The target is ribonuclease VapC from Flavobacteriales bacterium, possibly a single domain of it. VapC proteins are the toxin half of bacterial toxin-antitoxin pairs. The binder is a nanobody. Everything here, structures and outcomes alike, is computed; nothing has been measured in an assay.

Target sequence: MKVFLDTNVAIDLMARREPFFGDAKEIFERAAEGGIELLMTPLSFANIFYLMRKVAGNEKAKRDLSALRVVVTIVPMNDRQLDHALSSAGMDFEDDLQGAAAEGAKADLIITRDTAGYKRSRIPVMTPAAFVRTL

Starting nanobody, the first baseline: QVQLVEYGGGSVQAGGYLRLSCVASGSTYSVKYFGWYRQAPGKERELVASISKAGRTKYADSVKGRFTISRDNAKNTVYLQMNSLKPEDTAVYYCAAILNIDTLPLYWGQGTQVTVSS

Modelled complex:
């Protein structure tokens, strides 16, 4: 089962953002124990680096992302996905681009705290809390 | 305290093979993830392969079909079988381990040299 993670789900784990940390941790635990494969884009890594560098500095941010790099599968982004996001009527360009990358990788599910940003996705979308309840 | 020790590095001719191993000692639990990184002189460190506790593997495109990562959970040991070696594979290879998801701490070995001559 291929599960595409929105950037904020990974940040909830890595920055220990309560009350969201517990659900994010459970998702990553299930990936380690088998049954699900976690997908993320290079765009999510860039966004995490930018945020975490401000709090913990460049070296620690790269160290934490190196750990995430071991855990998740990086999916490619391409010009067709970009063109799709640029031509979309949606309000959130980044979510449209991420959704297109998830479709290109044939993800089975998108997990995000804000499902409204992915409502145009052909892939089913769930919150972390809702997904954890199905496990 | 967890310690990672790599074994099996050395020099081979192009087209040859090597098998690396890495033992994680000092952990009371099976390691959640192992990874192999490499760093060539003057280059960035890159992830070559990783394996989850459940045996799910990932590979860099440059090594796919040539390298195989595996693990022995009872011994907390990870292996890298490197076949069809190329001069471009010359690097220091580092074992990496993630012990738990709670903090995602990445532990590193000291590294082992692999040299592939043409």
């Amino acid at each position: 089962m291929k599960v595409f993670l929105d950037t904020n789900v990974a940040i909830d784990l890595m920055a220990r953002r309560e009350p969201f940390f517990g659900d994010a941790k459970e998702i990553f635990e299930r990936a380690a124990e088998g049954g699900i494969e976690l997908l993320m884009t290079p765009l999510s890594f860039a966004n995490i680096f930018y945020l975490m560098r401000k709090v913990a500095g460049n070296e620690k941010a790269k160290r934490d992302l190196s750990a995430l790099r071991v855990v998740v599968t990086i999916v490619p982004m391409n010009d067709r996905q970009l063109d799709h996001a640029l031509s979309s009527a949606g309000m959130d360009f980044e979510d449209d681009l991420q959704g297109a990358a998830a479709e290109g990788a044939k993800a089975d599910l998108i997990i995000t705290r804000d499902t409204a940003g992915y409502k145009r996705s052909r892939i089913p979308v769930m919150t972390p809390a809702a997904f954890v309840r199905t496990l | 305290q967890v310690q990672l020790v790599e074994y099996g590095g050395g020099s081979v001719q192009a087209g040859g093979y090597l098998r690396l191993s890495c033992v994680a000692s000092g952990s009371t639990y099976s390691v959640k993830y192992f990874g192999w990184y490499r760093q060539a002189p003057g280059k960035e460190r890159e992830l070559v392969a990783s394996i989850s506790k459940a045996g799910r593997t990932k590979y860099a495109d440059s090594v796919k079909g040539r390298f195989t990562i595996s693990r022995d959970n009872a011994k907390n040991t990870v292996y890298l079988q490197m076949n069809s070696l190329k001069p471009e594979d010359t690097a220091v290879y580092y074992c990496a381990a993630i012990l738990n998801i709670d903090t995602l701490p990445l532990y590193w070995g000291q590294g082992t040299q692999v040299t592939v001559s043409s």

Residues are numbered sequentially along each chain shown, not by an antibody scheme.

The target site is built mainly from helices. One stretch offers Leu13 and Met14, another runs from Phe21 through Lys25, Phe28 and Glu29 to Ala31, Ala32 and Glu33, and a third spans Ser66 to Val71. Arg16 and Gly34 to Ile36 lie in loops, while Glu37, Val72 and Thr73 lie in strands. The surface is therefore a greasy patch with charged residues around it.

In the starting model, the binder's CDR1 places Tyr33 on Ala32, Val70 and Val71, and Lys32 forms salt bridges with target Glu29 and Glu33. CDR2 runs along Glu33, Glu37 and the Val70 to Thr73 stretch. CDR3 supplies Ile98, Ile101, Leu104 and Leu106, which cover the apolar helix faces. Each variant below is made from the current baseline and compared with it.

### Variant 1: position 106

The swap is phenylalanine in place of Leu106, a CDR3 residue that packs against target Ser66 and Ala67.

Predicted binding is reduced, so the baseline keeps leucine. Phe106 holds both contacts and adds Val70, so the contact list does not explain the drop. The larger ring may simply suit this spot less well.

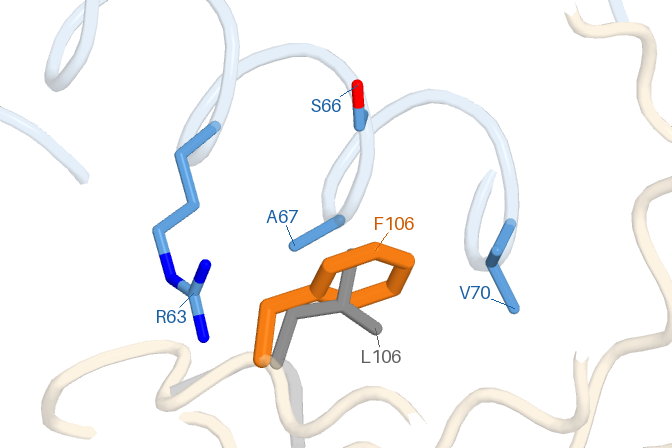
Phenylalanine in place of Leu106 (old side chain gray, new one orange), with target residues Arg63, Ser66, Ala67 and Val70 in blue. Only one of the repeated predictions is pictured each time, with dashes for its possible hydrogen bonds; some don't hold up in repeat predictions, and the text doesn't count them.

### Variant 2: positions 102 and 104

Two CDR3 swaps come together: tryptophan in place of Asp102, and tyrosine in place of Leu104. Asp102 hydrogen-bonds to target Arg16 through its backbone and lies against Lys25; Leu104 packs on Leu13.

The pair is predicted to be strongly deleterious, and the baseline stands. Trp102 keeps the backbone bond and spreads over Arg16, Phe21, Lys25 and Glu29, but Tyr104 has no steady target contact. Lys32 also loses its salt bridge with Glu29, and Ile101 its contacts with Lys25 and Glu29. Which swap does the damage cannot be told.

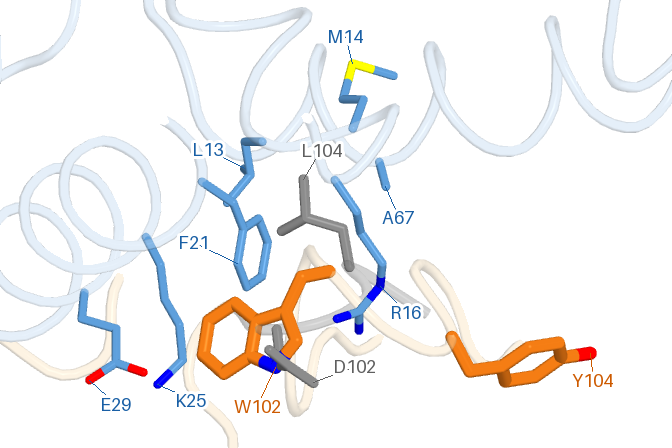
Tryptophan in place of Asp102 and tyrosine in place of Leu104, near target residues Leu13, Met14, Arg16, Phe21, Lys25, Glu29 and Ala67.

### Variant 3: position 34

Tyrosine goes in place of Phe34, a CDR1 residue that only grazes target Val70.

The swap is predicted to be neutral, and the baseline is not changed. Tyr34 grazes Val70 just as its predecessor does. With so little contact to alter, an added hydroxyl probably has little to act on.

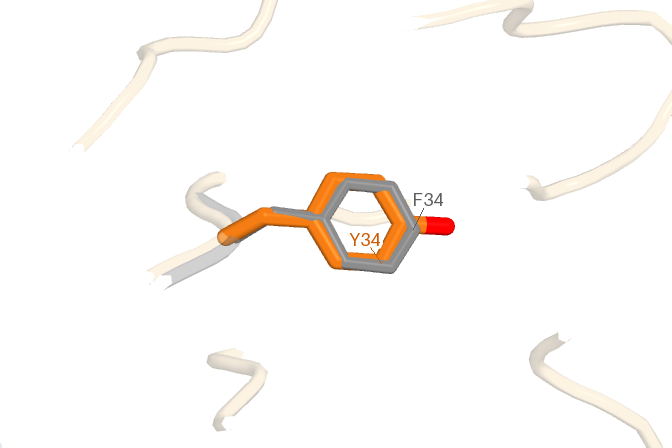
Tyrosine in place of Phe34, with no target residue close enough to be drawn.

### Variant 4: positions 33 and 54

Asparagine in place of Tyr33 is combined with leucine in place of Ala54. Tyr33 packs on target Ala32, Val70 and Val71, and its side chain hydrogen-bonds to the backbone of Ala32. Ala54, in CDR2, pairs backbone to backbone with Ala32 and touches Glu33.

Predicted affinity decreases sharply; the baseline stays. Asn33 reaches only Val70. Leu54 shifts its backbone bond to Glu33 and also touches Gly34, while Lys53 loses its salt bridge with Glu33. The loss of an aromatic ring at 33 is a likely factor, though this pair cannot separate the two swaps.

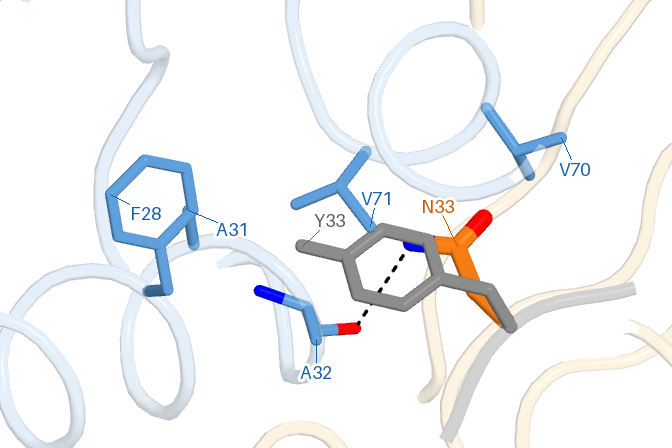
Asparagine in place of Tyr33, near target residues Phe28, Ala31, Ala32, Val70 and Val71.

### Variant 5: positions 33 and 58

Here arginine replaces both Tyr33 and Lys58. Tyr33 has the contacts just described. Lys58, in CDR2, packs on target Val72 and Thr73, hydrogen-bonds to the backbones of Val70 and Val72, and sits near the like-charged Arg69.

This variant scores far below the baseline, which is retained. The model does not settle on a reliable placement for either arginine, so there are no new contacts to interpret and no way to divide the blame.

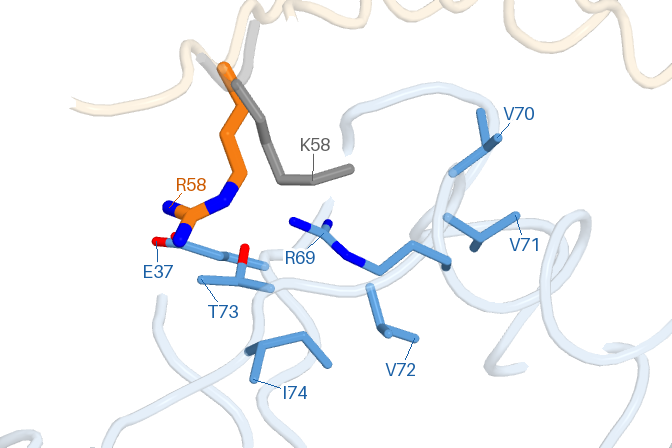
Arginine in place of Lys58, near target residues Glu37, Arg69, Val70, Val71, Val72, Thr73 and Ile74.

### Variant 6: position 101

Tyrosine goes in place of Ile101, a CDR3 residue set among target Leu13, Lys25, Phe28 and Glu29.

The swap is predicted to be very harmful, and isoleucine remains in the baseline. Tyr101 keeps Leu13, Phe28 and Glu29 and gains Val71, but loses Lys25. Leu104 picks up Met14, while Lys32 gives up its salt bridge with Glu29. A bulkier, more polar side chain may fit poorly here.

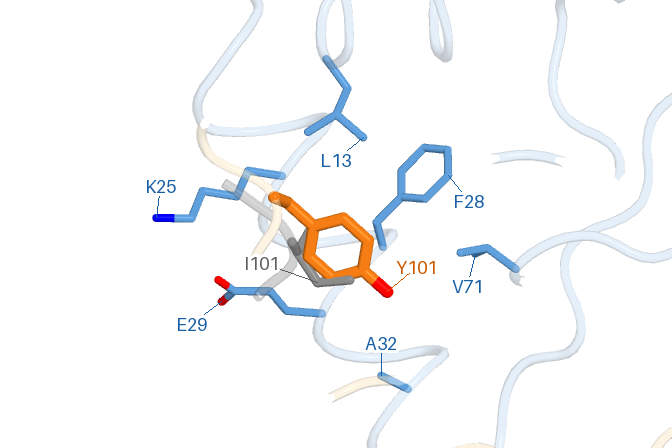
Tyrosine in place of Ile101, near target residues Leu13, Lys25, Phe28, Glu29, Ala32 and Val71.

### Variant 7: position 33

Asparagine in place of Tyr33 now stands alone, again replacing the ring that covers Ala32, Val70 and Val71.

Predicted binding is greatly reduced, and the baseline keeps tyrosine. Asn33 touches only Val71. Around it, Leu47 and Ser50 lose their contacts with Val70, and Lys53 no longer packs on Glu33. A small polar side chain probably covers this greasy patch poorly. The swap is costly without any change at position 54.

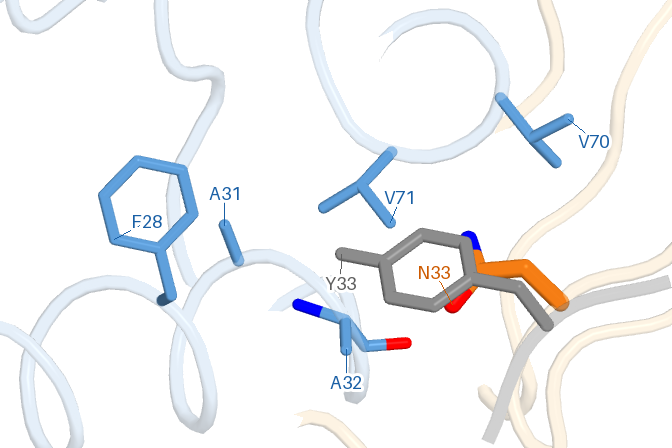
Asparagine in place of Tyr33 as a single swap, near target residues Phe28, Ala31, Ala32, Val70 and Val71.

### Variant 8: position 104

Isoleucine is placed in CDR3 in place of Leu104, which packs on target Leu13.

The outcome is predicted to be much worse, so leucine stays in the baseline. Ile104 keeps Leu13 and even adds Ala67. Farther away, Leu47 and Ser50 lose contacts with Val70. Those losses accompany the drop, but the contacts give no clear reason why so similar a side chain should cost so much.

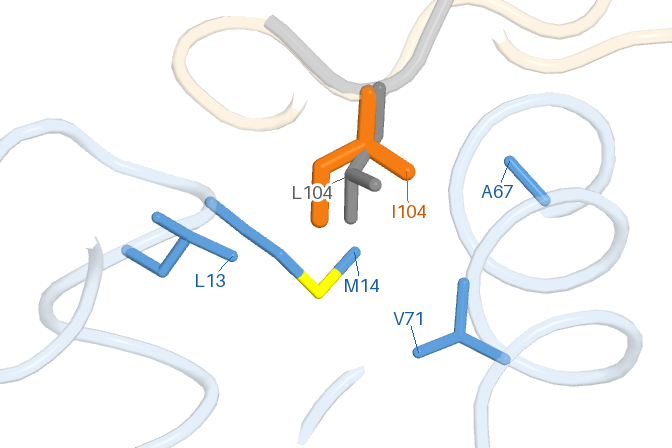
Isoleucine in place of Leu104, near target residues Leu13, Met14, Ala67 and Val71.

### Variant 9: positions 33 and 98

Asparagine in place of Tyr33 is joined by threonine in place of Ile98, a CDR3 residue that packs on target Ala67 and Val70.

Predicted affinity falls far below that of the baseline, which does not change. Neither new side chain is placed with confidence. Asparagine at 33 is already very costly alone, so the effect of the more polar Thr98 stays hidden.

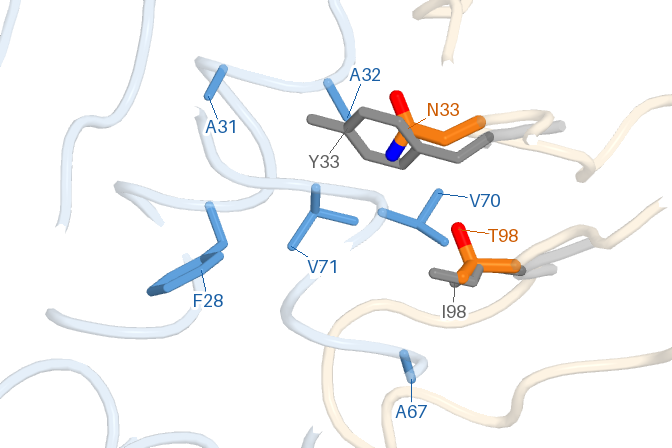
Asparagine in place of Tyr33 and threonine in place of Ile98, near target residues Phe28, Ala31, Ala32, Ala67, Val70 and Val71.

### Variant 10: positions 34 and 106

Arginine in place of Phe34, which grazes target Val70, comes with glycine in place of Leu106, which packs on Ser66 and Ala67.

Together they are predicted to be severely deleterious, and the baseline holds. The modelled placement is too uncertain to read contacts from. Glycine has no side chain to cover the apolar surface, which may contribute, but arginine's share is unknown.

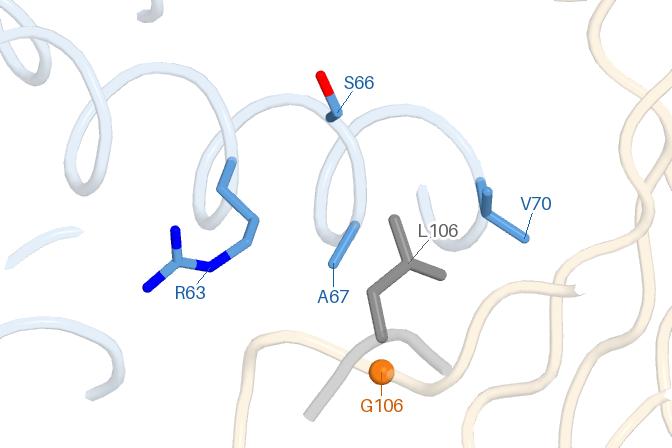
Glycine in place of Leu106, near target residues Arg63, Ser66, Ala67 and Val70.

### Variant 11: position 33

Glutamine goes in place of Tyr33, with the same three packing contacts and the Ala32 backbone bond at stake.

It scores far below the baseline, where tyrosine remains. Gln33 packs on Val70 and hydrogen-bonds to its backbone, but no longer touches Ala32 or Val71. Lys53 loses Glu33 altogether, and Lys32 comes away from Ala32. One new hydrogen bond apparently does not make up for the missing aromatic surface.

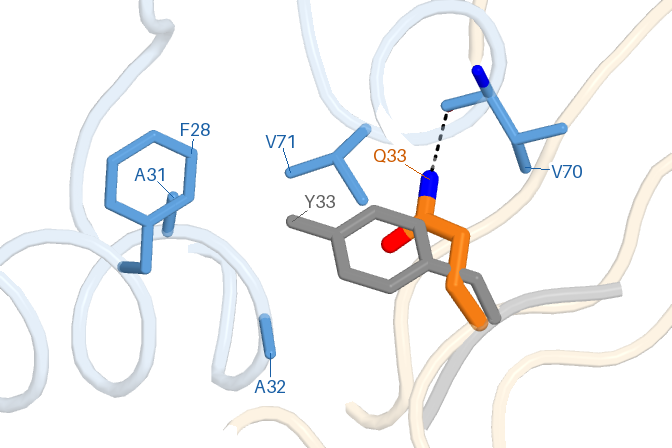
Glutamine in place of Tyr33, near target residues Phe28, Ala31, Ala32, Val70 and Val71.

### Variant 12: position 33

Isoleucine in place of Tyr33 tests an apolar side chain without a ring.

Predicted binding is again heavily reduced; the baseline is kept. Ile33 still packs on Ala32, Val70 and Val71, but the hydrogen bond to Ala32 is gone, and so is the salt bridge between Lys53 and Glu33. Greasiness alone seems insufficient here, and the missing aromatic ring is one plausible reason.

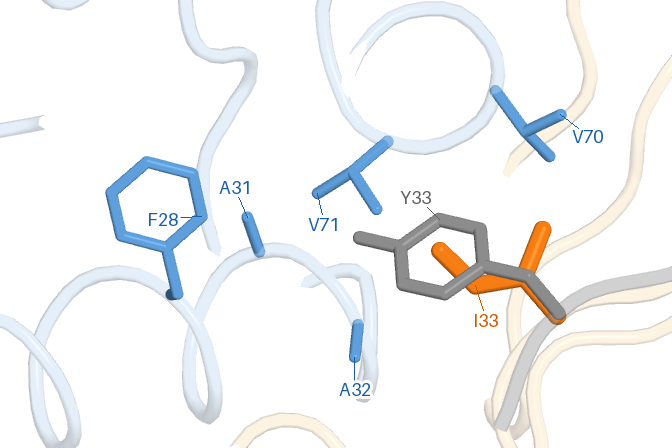
Isoleucine in place of Tyr33, near target residues Phe28, Ala31, Ala32, Val70 and Val71.

### Variant 13: position 105

Arginine goes in place of Pro105, a CDR3 residue without a steady target contact.

This swap is predicted to be beneficial, and Arg105 enters the baseline. The contacts do not show why: Arg105 only grazes Ala67, while Tyr37, Ser50 and Lys58 each lose a contact elsewhere.

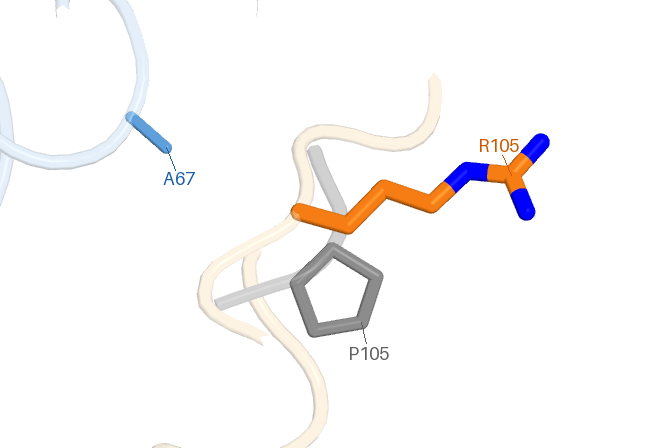
Arginine in place of Pro105, near target residue Ala67.

### Variant 14: positions 33 and 50

On the Arg105 baseline, arginine in place of Tyr33 is paired with isoleucine in place of Ser50, a CDR2 residue that now just grazes target Val70.

Predicted affinity decreases strongly, and neither swap is kept. Arg33 packs on Ala32, Val70 and Val71 and hydrogen-bonds to the backbones of Ala31, Ala32, Val70 and Val71; Ile50 packs on Val70. Yet Tyr37 and Leu47 lose their packing there. Placing a charge on an apolar patch may be costly, but the role of Ile50 is not isolated.

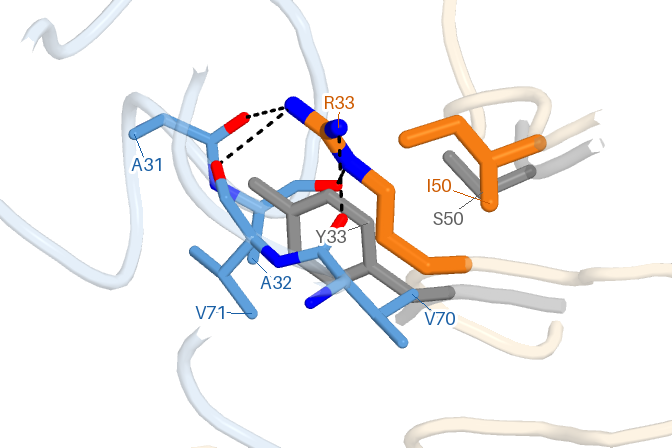
Arginine in place of Tyr33 and isoleucine in place of Ser50, near target residues Ala31, Ala32, Val70 and Val71.

### Variant 15: position 56

Leucine goes in place of Arg56, a CDR2 residue that packs on target Glu37 and forms a salt bridge with it.

The swap is predicted to be harmless, and the baseline retains arginine. Leu56 packs on Gly35 and Glu37, Ala54 gains Gly34, and Lys58 regains Val72. These new contacts may offset the lost charge pairing.

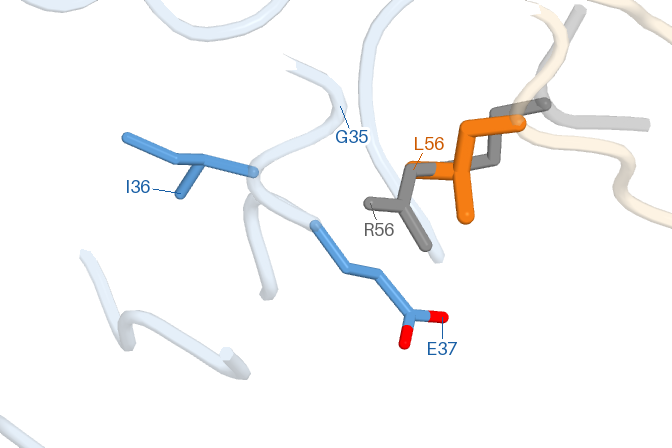
Leucine in place of Arg56, near target residues Gly35, Ile36 and Glu37.

### Variant 16: position 101

Valine goes in place of Ile101, which sits against target Leu13, Lys25, Phe28 and Glu29.

Predicted binding is essentially unchanged, and isoleucine stays. Val101 keeps Phe28 and Glu29 but gives up Leu13 and Lys25. A slightly smaller apolar side chain seems to be tolerated.

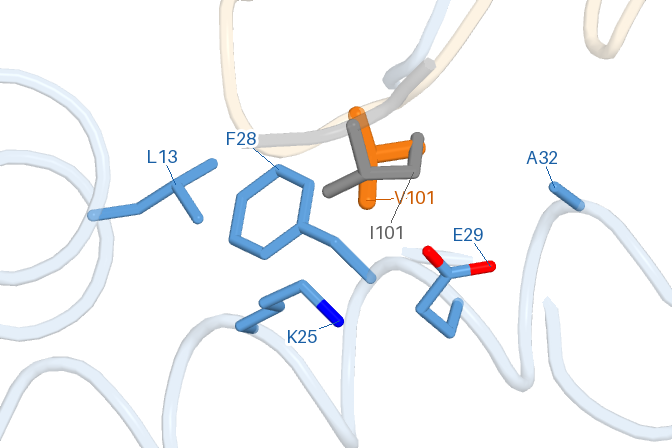
Valine in place of Ile101, near target residues Leu13, Lys25, Phe28, Glu29 and Ala32.

### Variant 17: positions 53 and 102

Histidine in place of Lys53 is combined with glutamine in place of Asp102. Lys53 packs on target Glu33 and forms a salt bridge with it; Asp102 offers its backbone to Arg16 and touches Lys25.

The pair scores level with the baseline, which is left as it was. His53 hydrogen-bonds to Glu33 and pairs backbone to backbone with Ala32. Gln102 preserves both contacts of Asp102, as might be expected where the bond to Arg16 comes from the backbone.

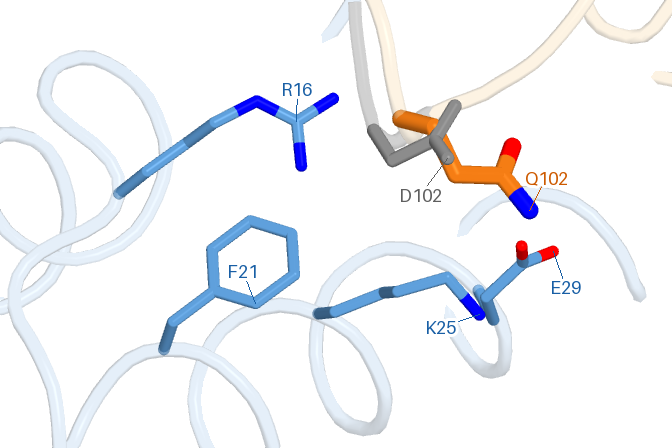
Glutamine in place of Asp102, near target residues Arg16, Phe21, Lys25 and Glu29.

### Variant 18: positions 33 and 104

Phenylalanine replaces both Tyr33 and Leu104. Tyr33 packs on target Ala32, Val70 and Val71 and bonds to the Ala32 backbone; Leu104 now packs on Leu68.

Predicted binding is improved, and both swaps join Arg105 in the baseline. Phe33 packs on Ala31, Ala32 and Val71 without the hydrogen bond. Phe104 reaches Leu13, Met14, Phe28, Ala67, Leu68 and Val71, and Tyr37 and Ser50 recover bonds to the target backbone. The broad apolar contact of Phe104 is a plausible source of the gain, but the swaps were not tested apart.

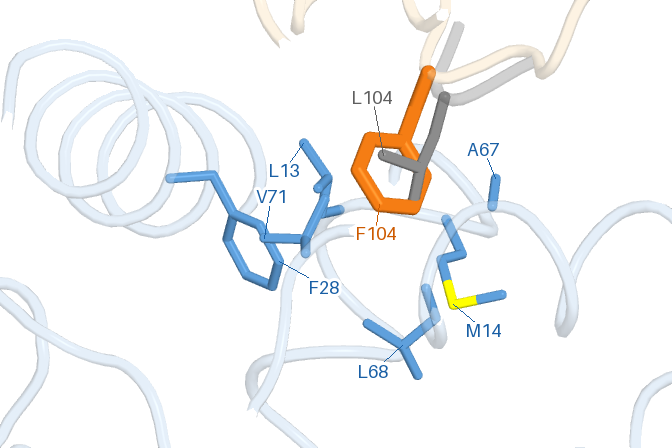
Phenylalanine in place of Leu104, near target residues Leu13, Met14, Phe28, Ala67, Leu68 and Val71.

### The final design

The best design overall carries Phe33, Phe104 and Arg105, and is predicted to bind better than the start.

Final sequence: QVQLVEYGGGSVQAGGYLRLSCVASGSTYSVKFFGWYRQAPGKERELVASISKAGRTKYADSVKGRFTISRDNAKNTVYLQMNSLKPEDTAVYYCAAILNIDTFRLYWGQGTQVTVSS

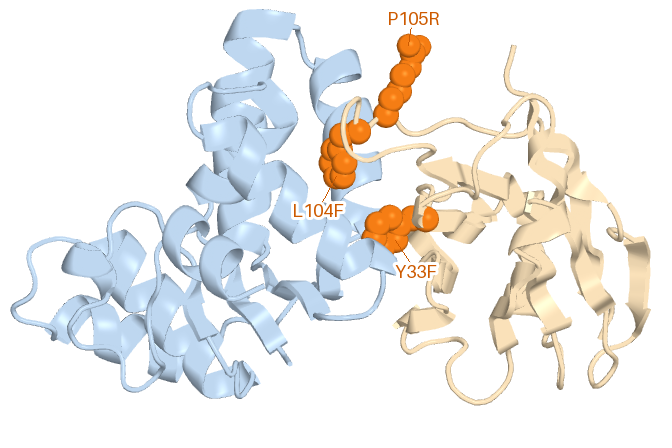
The whole final complex, with the target pale blue, the binder pale orange, and the side chains that differ from the start as orange spheres.

### What this target wants from a binder

The predictions favor an aromatic side chain at binder position 33, over target Ala32 and Val71. Tyrosine and phenylalanine both appear in successful baselines, while asparagine, glutamine and isoleucine each fail badly alone, and arginine fails in both pairs that include it. The phenylalanine result also suggests that tyrosine's hydrogen bond is not essential, though Phe104 arrived in the same variant.

CDR3 supplies most of the remaining apolar cover. Position 104 appears to suit phenylalanine, which spans Leu13, Met14, Phe28 and Val71, with the caveat that it was tested only alongside Phe33. Isoleucine there is predicted to be costly, and tyrosine failed in a pair. Position 101 favors a modest apolar side chain: isoleucine or valine, not tyrosine. At 106, leucine is preferred to phenylalanine, and glycine failed only in company. Arg105 is predicted to help for reasons the contacts do not reveal.

Around the rim, Lys32 and Lys53 suit the acidic Glu29 and Glu33, but exact charge pairing looks negotiable in places. Leucine at 56 is tolerated, as is histidine at 53 together with glutamine at 102. The clearest thing to avoid is losing the aromatic ring at the center, even when its replacement gains hydrogen bonds or keeps the same packing partners.